The starting design is an 82-residue helical minibinder that lays its second helix across a peptidoglycan recognition protein from Leptidea sinapis. All structures and binding outcomes described here are computed, and none has been measured.

Target sequence: MDSECGEVPLAWWGSDRPPNNPVPLEKPVYYVIIQHTVSPECYTDEECVHLLRKIREVHIIKRKFNDIGNSFYVASNGNIYEGAGWNVGRHTRGYNNKSIGISFIGDFRDKLPTDAALKSAQEFIMCHVDNRNIFGDYKLLGHYQVSNTTSPGHLLKELIQTWPNFSKTVE

Starting binder: MSVLEEYYELFVESDDPILDQDVVMGYVAIDEKYDDPELKKEILEAFDKILEVEEGSEEYEKRLEALKKLLKKAYELEKKNQ

This is the structural model for those sequences.
């Protein structure tokens, strides 16, 4: 097994470009922050990798990030792609060094992610809690709670409030 | 609906805040799908200028406003040519 909790490793899909001076996260992390890419959805590895490589190129080359911004990306087929992974990301100002950002690939302002994506994301979080990469009493937050945004979209914003460890308060 | 119309609506007509991920996805979408070579170049340059500066800075917001004006002008030009 070349991944800890079933994610598609960055080494598999992002071998075209190494990370730029990655900084390891101090684990376990206390925050898990849910957002969306506001992109088309993807349903195959080919589609998802194409999209993620494009985003990653912009982030590294134009934004000068160390890597793609979010920690993990969840596709509509339920696959999870490692982004910045367990290195400090660039997804949420003020939280990058103490959180993972999980971004659903798609534009979810008017609809929910697929059941496969939702199930995979929750199982992924639980796996990392079990492995001590995420604190057992972590706070699950929507991006809207820590940035001026509607991310992850109004339907998903409401749904995640029913998930374990969702927190109405940031601190 | 054209990619230009899509991003005009998202950036100019929508009341939602524009996030850096919208800028990144707009760049990717225009680069992949828009087919007017001169206008595409101008739009991508406007996106590039935003992407060169820190997200949320004063200069970022200034350049975002410039992009909005360009998208509006480009959209109106396309409508005249229909």
């Amino acid at each position: 097994m070349d991944s800890e909790c079933g994610e598609v490793p960055l080494a598999w899909w992002g071998s075209d470009r190494p990370p730029n001076n990655p900084v390891p996260l101090e684990k376990p992390v206390y925050y898990v922050i849910i957002q969306h890419t506001v992109s088309p959805e993807c349903y195959t590895d080919e589609e998802c990798v194409h999209l993620l490589r494009k985003i990653r190129e912009v982030h590294i080359i134009k934004r000068k990030f160390n890597d793609i911004g979010n920690s993990f990306y969840v596709a509509s087929n339920g696959n999870i792609y490692e982004g910045a992974g367990w290195n400090v990301g660039r997804h949420t100002r003020g939280y990058n060094n103490k959180s993972i950002g999980i971004s659903f690939i798609g534009d979810f302002r008017d609809k929910l992610p697929t059941d496969a994506a939702l199930k995979s994301a929750q199982e992924f979080i639980m796996c990392h809690v079990d492995n001590r990469n995420i604190f057992g009493d972590y706070k699950l937050l929507g991006h809207y709670q820590v940035s001026n945004t509607t991310s992850p979209g109004h339907l998903l914003k409401e749904l995640i409030q029913t998930w374990p460890n969702f927190s109405k308060t940031v601190e | 609906m054209s990619v230009l119309e899509e991003y005009y609506e998202l950036f100019v007509e929508s009341d939602d805040p524009i996030l850096d991920q919208d800028v990144v996805m707009g760049y990717v979408a225009i680069d992949e799908k828009y087919d007017d070579p001169e206008l595409k170049k101008e739009i991508l340059e406007a996106f590039d200028k935003i992407l060169e500066v820190e997200e949320g800075s004063e200069e970022y917001e200034k350049r975002l406003e410039a992009l909005k004006k360009l998208l509006k002008k480009a959209y109106e030009l396309e409508k005249k040519n229909q």

On that helix, binder V24, M25, Y27 and V28 cover a target patch that includes K54, I55, V58, H59 and K62. Binder D20 and D48 form salt bridges with target R63 and K62, respectively. To one side, the binder's loop residues P17 and L19 rest against target N148 and T149. Each variant is made from the incumbent, the best design so far, and judged against it.

The binder carrying L10Y+A29F is predicted to outperform the starting design in binding the target. In the first helix, L10 only grazes target R109, whereas tyrosine lies against both R109 and V38. In the second, A29 has no steady partner, whereas phenylalanine reaches target S39, P40 and L51. Both rings plausibly cover surface that the smaller side chains leave open, though their contributions cannot be separated. This variant becomes the incumbent.

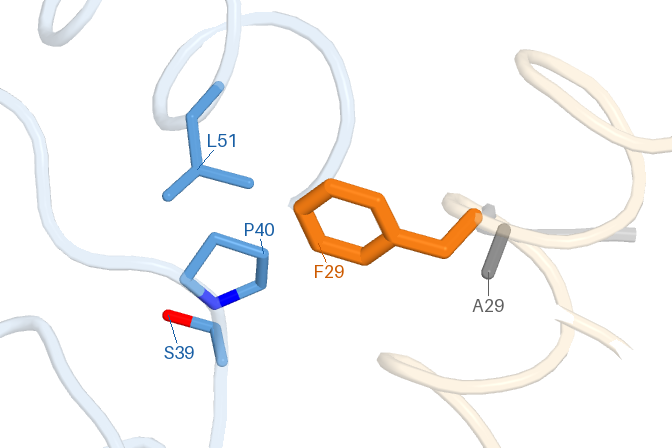
A29F beside target S39, P40 and L51, with the old side chain in gray, the new in orange and target residues in blue. In every panel, a dashed line is a polar contact in that particular model; the discussion ignores those that don't recur across predictions.

Swapped into the incumbent, E55D leaves predicted binding about the same. The loop glutamate brushes target R63, while the shorter aspartate forms a salt bridge with target R93. An exposed ion pair may gain little more than it costs in lost hydration. The change is not kept.

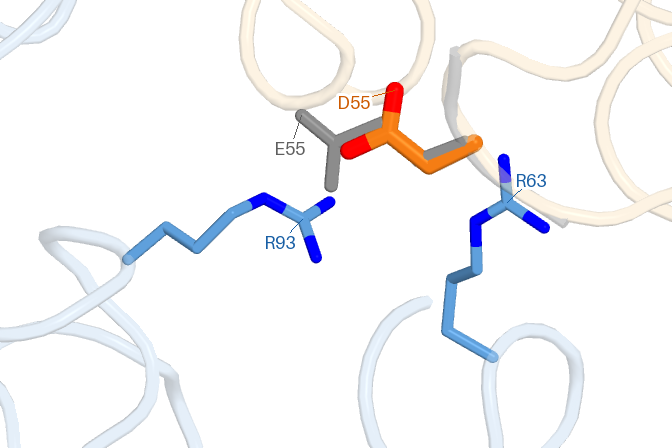
E55D with target R63 and R93.

For P17S+E78D, the computed binding verdict is strongly unfavorable. Serine in the binder's loop stays against target N148 but gives up proline's contact with T149. Binder position 78, in the fourth helix, has no steady target contact with either side chain. This pair alone cannot apportion the loss, and neither change is retained.

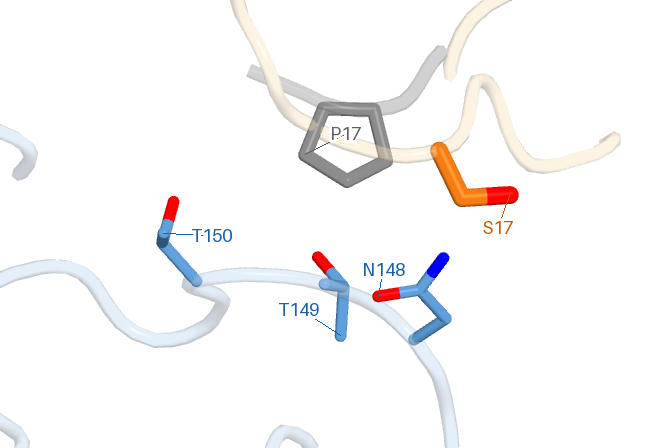
P17S, from P17S+E78D, with target N148, T149 and T150.

On its own, P17S hurts predicted binding. Serine hydrogen bonds to target N148 but again loses T149, suggesting that proline's nonpolar ring or its restraint of the loop is worth more than the new bond. The loss is less severe than with P17S+E78D, which hints that E78D has a cost of its own. Proline stays.

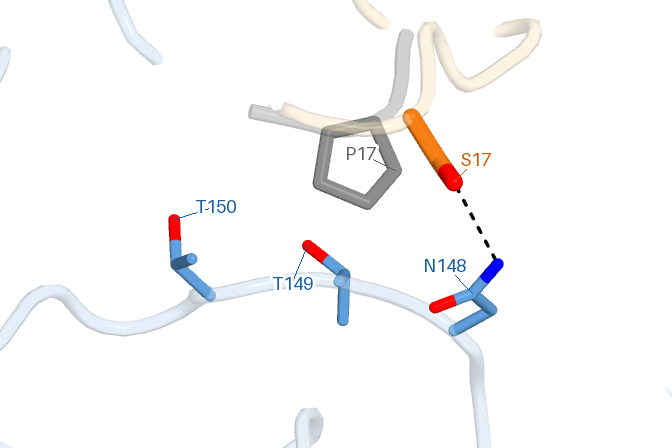
P17S alone, with target N148, T149 and T150.

The I50V+E78D variant falls far short of the incumbent in modelled binding. Binder position 50, in the third helix, only skims target R63 as either isoleucine or valine, and position 78 again finds no partner. Elsewhere, binder P17, M25 and F29 lose target T149, T37 and S39, respectively. The changed residues' own contacts do not explain the result, although both replacements generally suit helices less well.

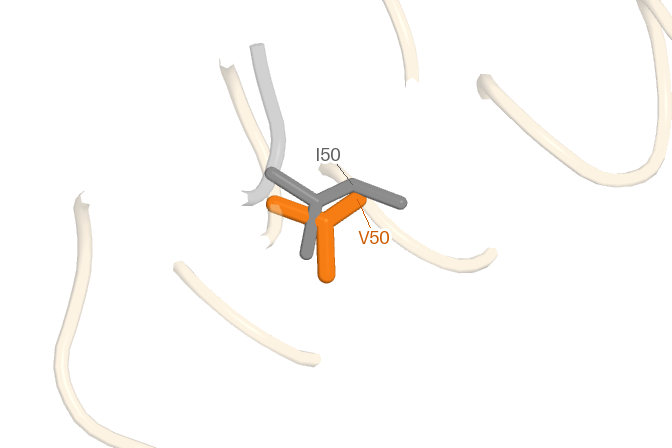
I50V, with no target residue near enough to be drawn.

Introduced into the incumbent, D48W severely impairs predicted binding. The third-helix aspartate forms a salt bridge with target K62. Tryptophan can lie against that lysine but offers no negative charge, and the contacts of binder Y10 with target V38 and binder M25 with target T37 disappear. Charge pairing seems to serve this site better than bulk.

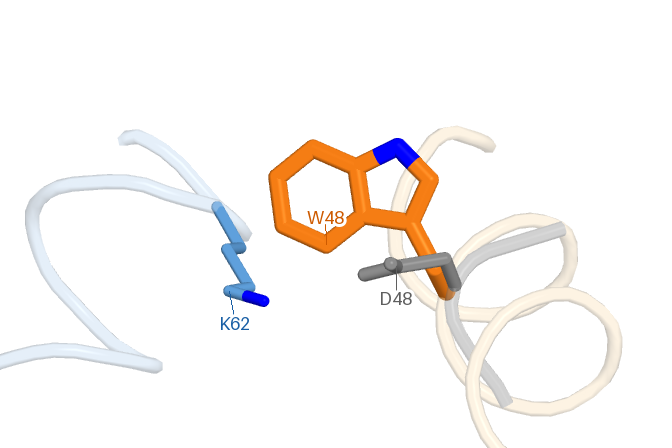
D48W with target K62.

With S14E, the predicted verdict on binding is heavily unfavorable. The first-helix serine sits at the fringe of target R109. Glutamate might in principle pair with that arginine, but it makes no lasting target contact, and binder P17 comes away from target N148 and T149. The longer, charged side chain may disturb the neighboring binder loop.

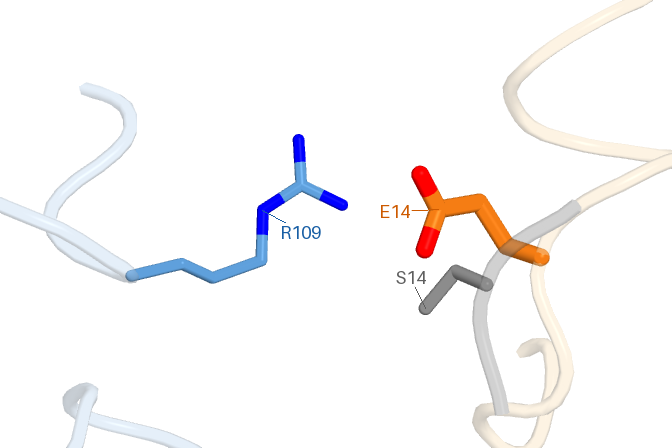
S14E with target R109.

The E55R change is expected to hurt binding badly. Like the glutamate it replaces, this loop arginine has only glancing contact with target R63, but binder Y10 now loses target V38 and binder P17 loses target N148 and T149. Since aspartate is tolerated here, a reasonable inference is that positive charge near the target's arginines shifts the binder unfavorably.

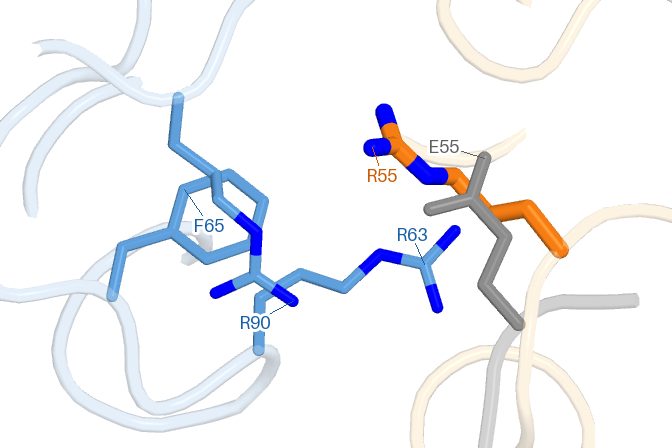
E55R with target R63, F65 and R90.

Carrying Y10K+L51Y, the binder is predicted to underperform the incumbent by a wide margin. Lysine trades the tyrosine's contacts with target V38 and R109 for a salt bridge to D107. In the third helix, binder L51 rests against target R63 and hydrogen bonds to it through the backbone. Tyrosine there spreads over target V58, K62 and R63 but lacks that bond. Either exchange could be responsible, and both are dropped.

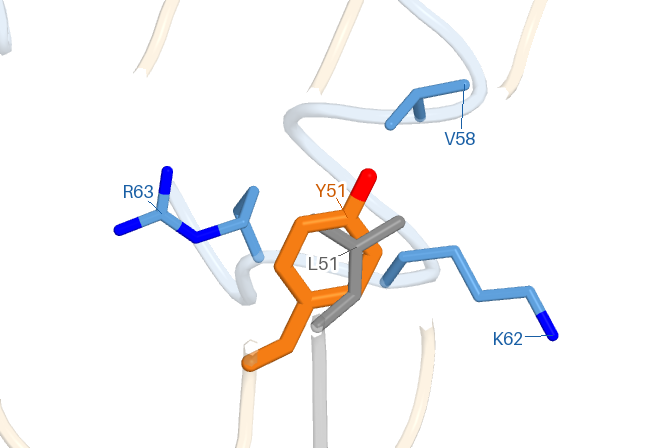
Binder L51Y with target V58, K62 and R63.

Placed in the incumbent, D20Y sharply weakens computed binding. The change removes the second-helix carboxylate that pairs with target R63, and the variant cannot be positioned reliably on the target, so the tyrosine's contacts are unknown. The salt bridge may be an important anchor, or the ring may simply not fit.

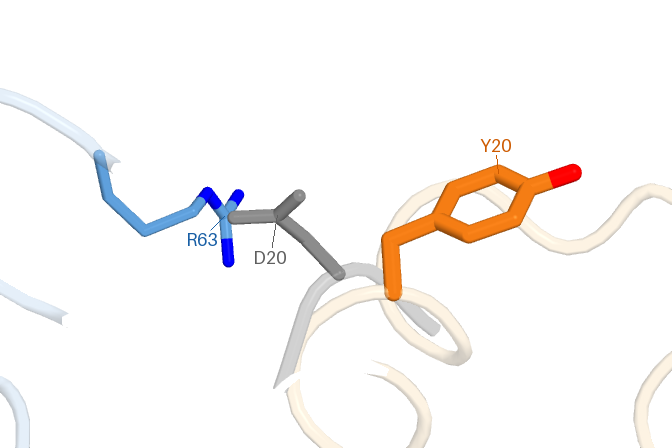
D20Y with target R63.

For Y7L, the modelled binding verdict is unfavorable. The first-helix tyrosine makes only light contact with target V38, and leucine has no steady contact at all. Binder F29 also loses target S39 and L51, so the tyrosine may act indirectly by helping to seat this side of the binder. Y7 is retained.

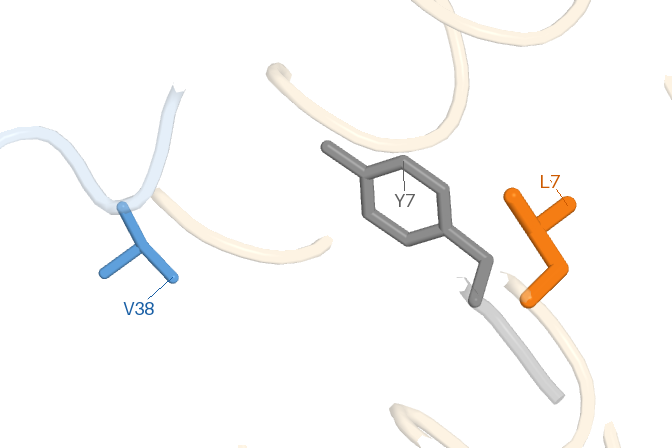
Y7L with target V38.

The L19T change helps predicted binding. Both leucine and threonine sit against target T149, so the direct contact does not explain the gain. Nearby, binder Q21 settles against target T37 and hydrogen bonds to its backbone, while binder L51 gains target K62. Binder M25 and F29 give up target T37 and S39, respectively. A smaller, more polar residue just before the second helix may let it seat differently. This variant becomes the incumbent, carrying L10Y+L19T+A29F.

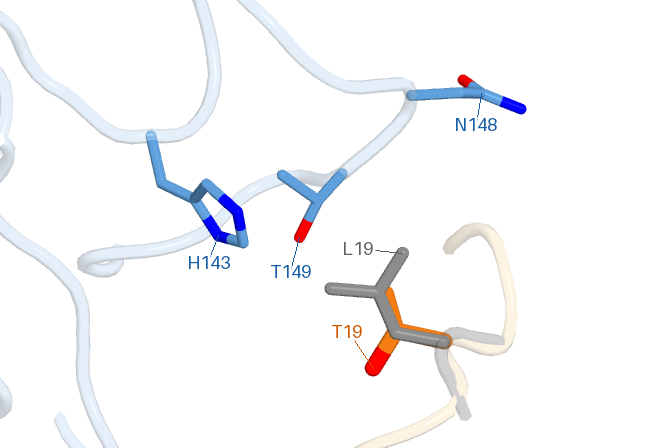
L19T with target H143, N148 and T149.

The binder bearing L51E is predicted to bind far less well than the new incumbent. Glutamate forms a salt bridge with target R63, but the leucine's contact with target K62 goes, as do the backbone hydrogen bonds from binder positions 51 and 53 to R63. An added charge pair apparently cannot replace that arrangement around the arginine.

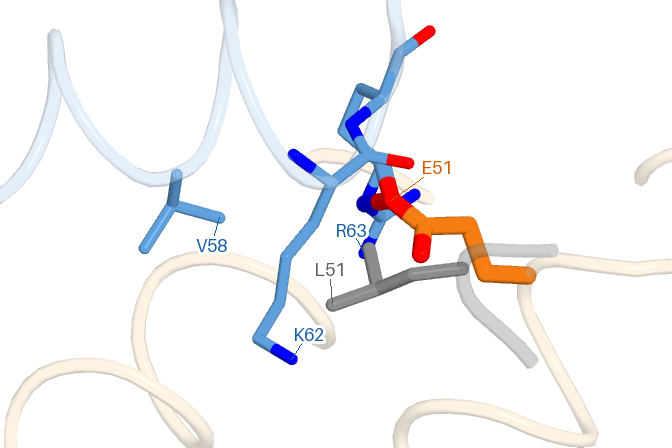
Binder L51E with target V58, K62 and R63.

Swapped into the incumbent, L51G+E55Q greatly impairs modelled binding. Glycine keeps only a faint contact with target R63, and the backbone bonds from binder positions 51 and 53 again vanish. Glutamine exchanges the glutamate's marginal contacts with target R63 and R93 for a hydrogen bond to the backbone of N148. Loss of the leucine is a plausible cause, given L51E, but the two changes are not separated and neither is kept.

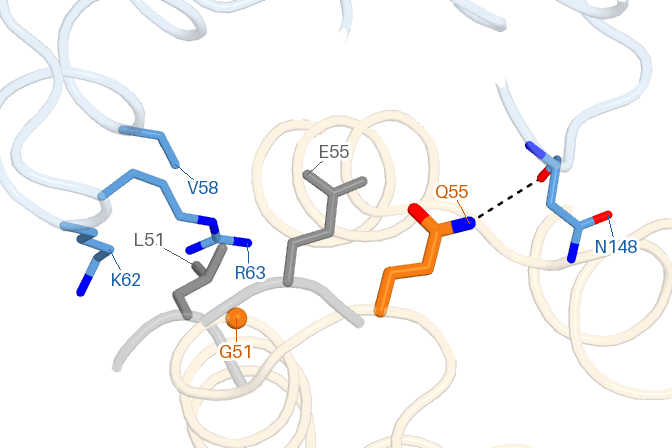
Binder L51G+E55Q with target V58, K62, R63 and N148.

Looking at E6L, the predicted binding verdict is favorable. The first-helix glutamate has no steady partner, whereas leucine lies against target S39. Binder Y7 gains a hydrogen bond to the backbone of target V38, binder E9 a salt bridge with target R109, and binder D16 a hydrogen bond to target T150. In exchange, binder T19 leaves target T149 and binder Q21 leaves target T37. Removing a charge may let the first helix approach more closely, perhaps by easing repulsion from target D107. The change is kept.

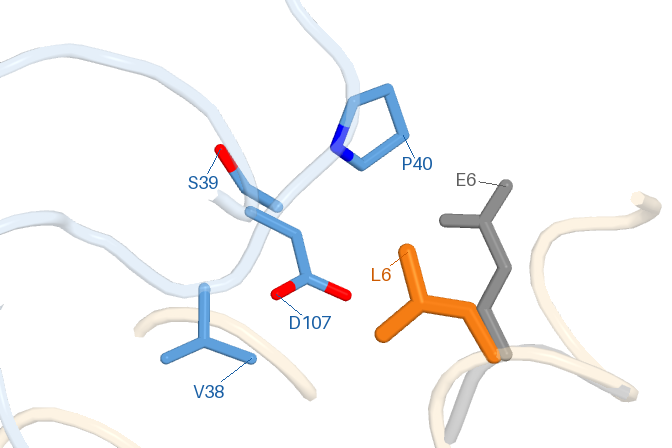
E6L, with the old binder laid onto the new pose, beside target V38, S39, P40 and D107.

The best design overall carries E6L+L10Y+L19T+A29F. It is predicted to bind far better than the starting design, and its interface is modelled with confidence.

Final binder: MSVLELYYEYFVESDDPITDQDVVMGYVFIDEKYDDPELKKEILEAFDKILEVEEGSEEYEKRLEALKKLLKKAYELEKKNQ

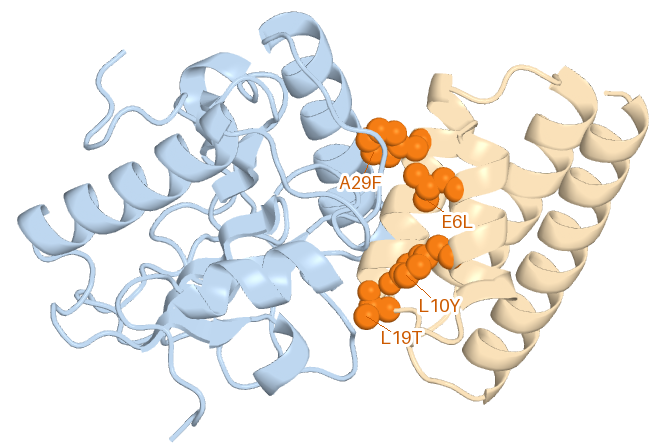
The final complex, with the target in pale blue, the binder in pale orange and side chains that differ from the start as orange spheres.

Against this target, the predictions favor a largely nonpolar center bordered by well-placed acids. Binder V24, M25, Y27 and V28 cover the target helix from K54 to K62, although no variant tests them. Aromatic rings at binder positions 10 and 29, favored as a pair, extend that surface over target V38, S39 and P40, with support from leucine at binder position 6 and tyrosine at 7. In the binder loop facing target N148 and T149, proline is preferred to serine at 17, and threonine to leucine at 19.

Around target K62 and R63, the predictions favor aspartates at binder positions 20 and 48, either acid at 55, and leucine at 51, with the backbone hydrogen bonds to R63 intact. They disfavor aromatic replacements for those aspartates, arginine at binder position 55, glutamate at 14 or 51, and both combinations containing E78D. A new salt bridge or hydrogen bond is no assurance of better predicted binding, particularly when it displaces existing packing or backbone bonds.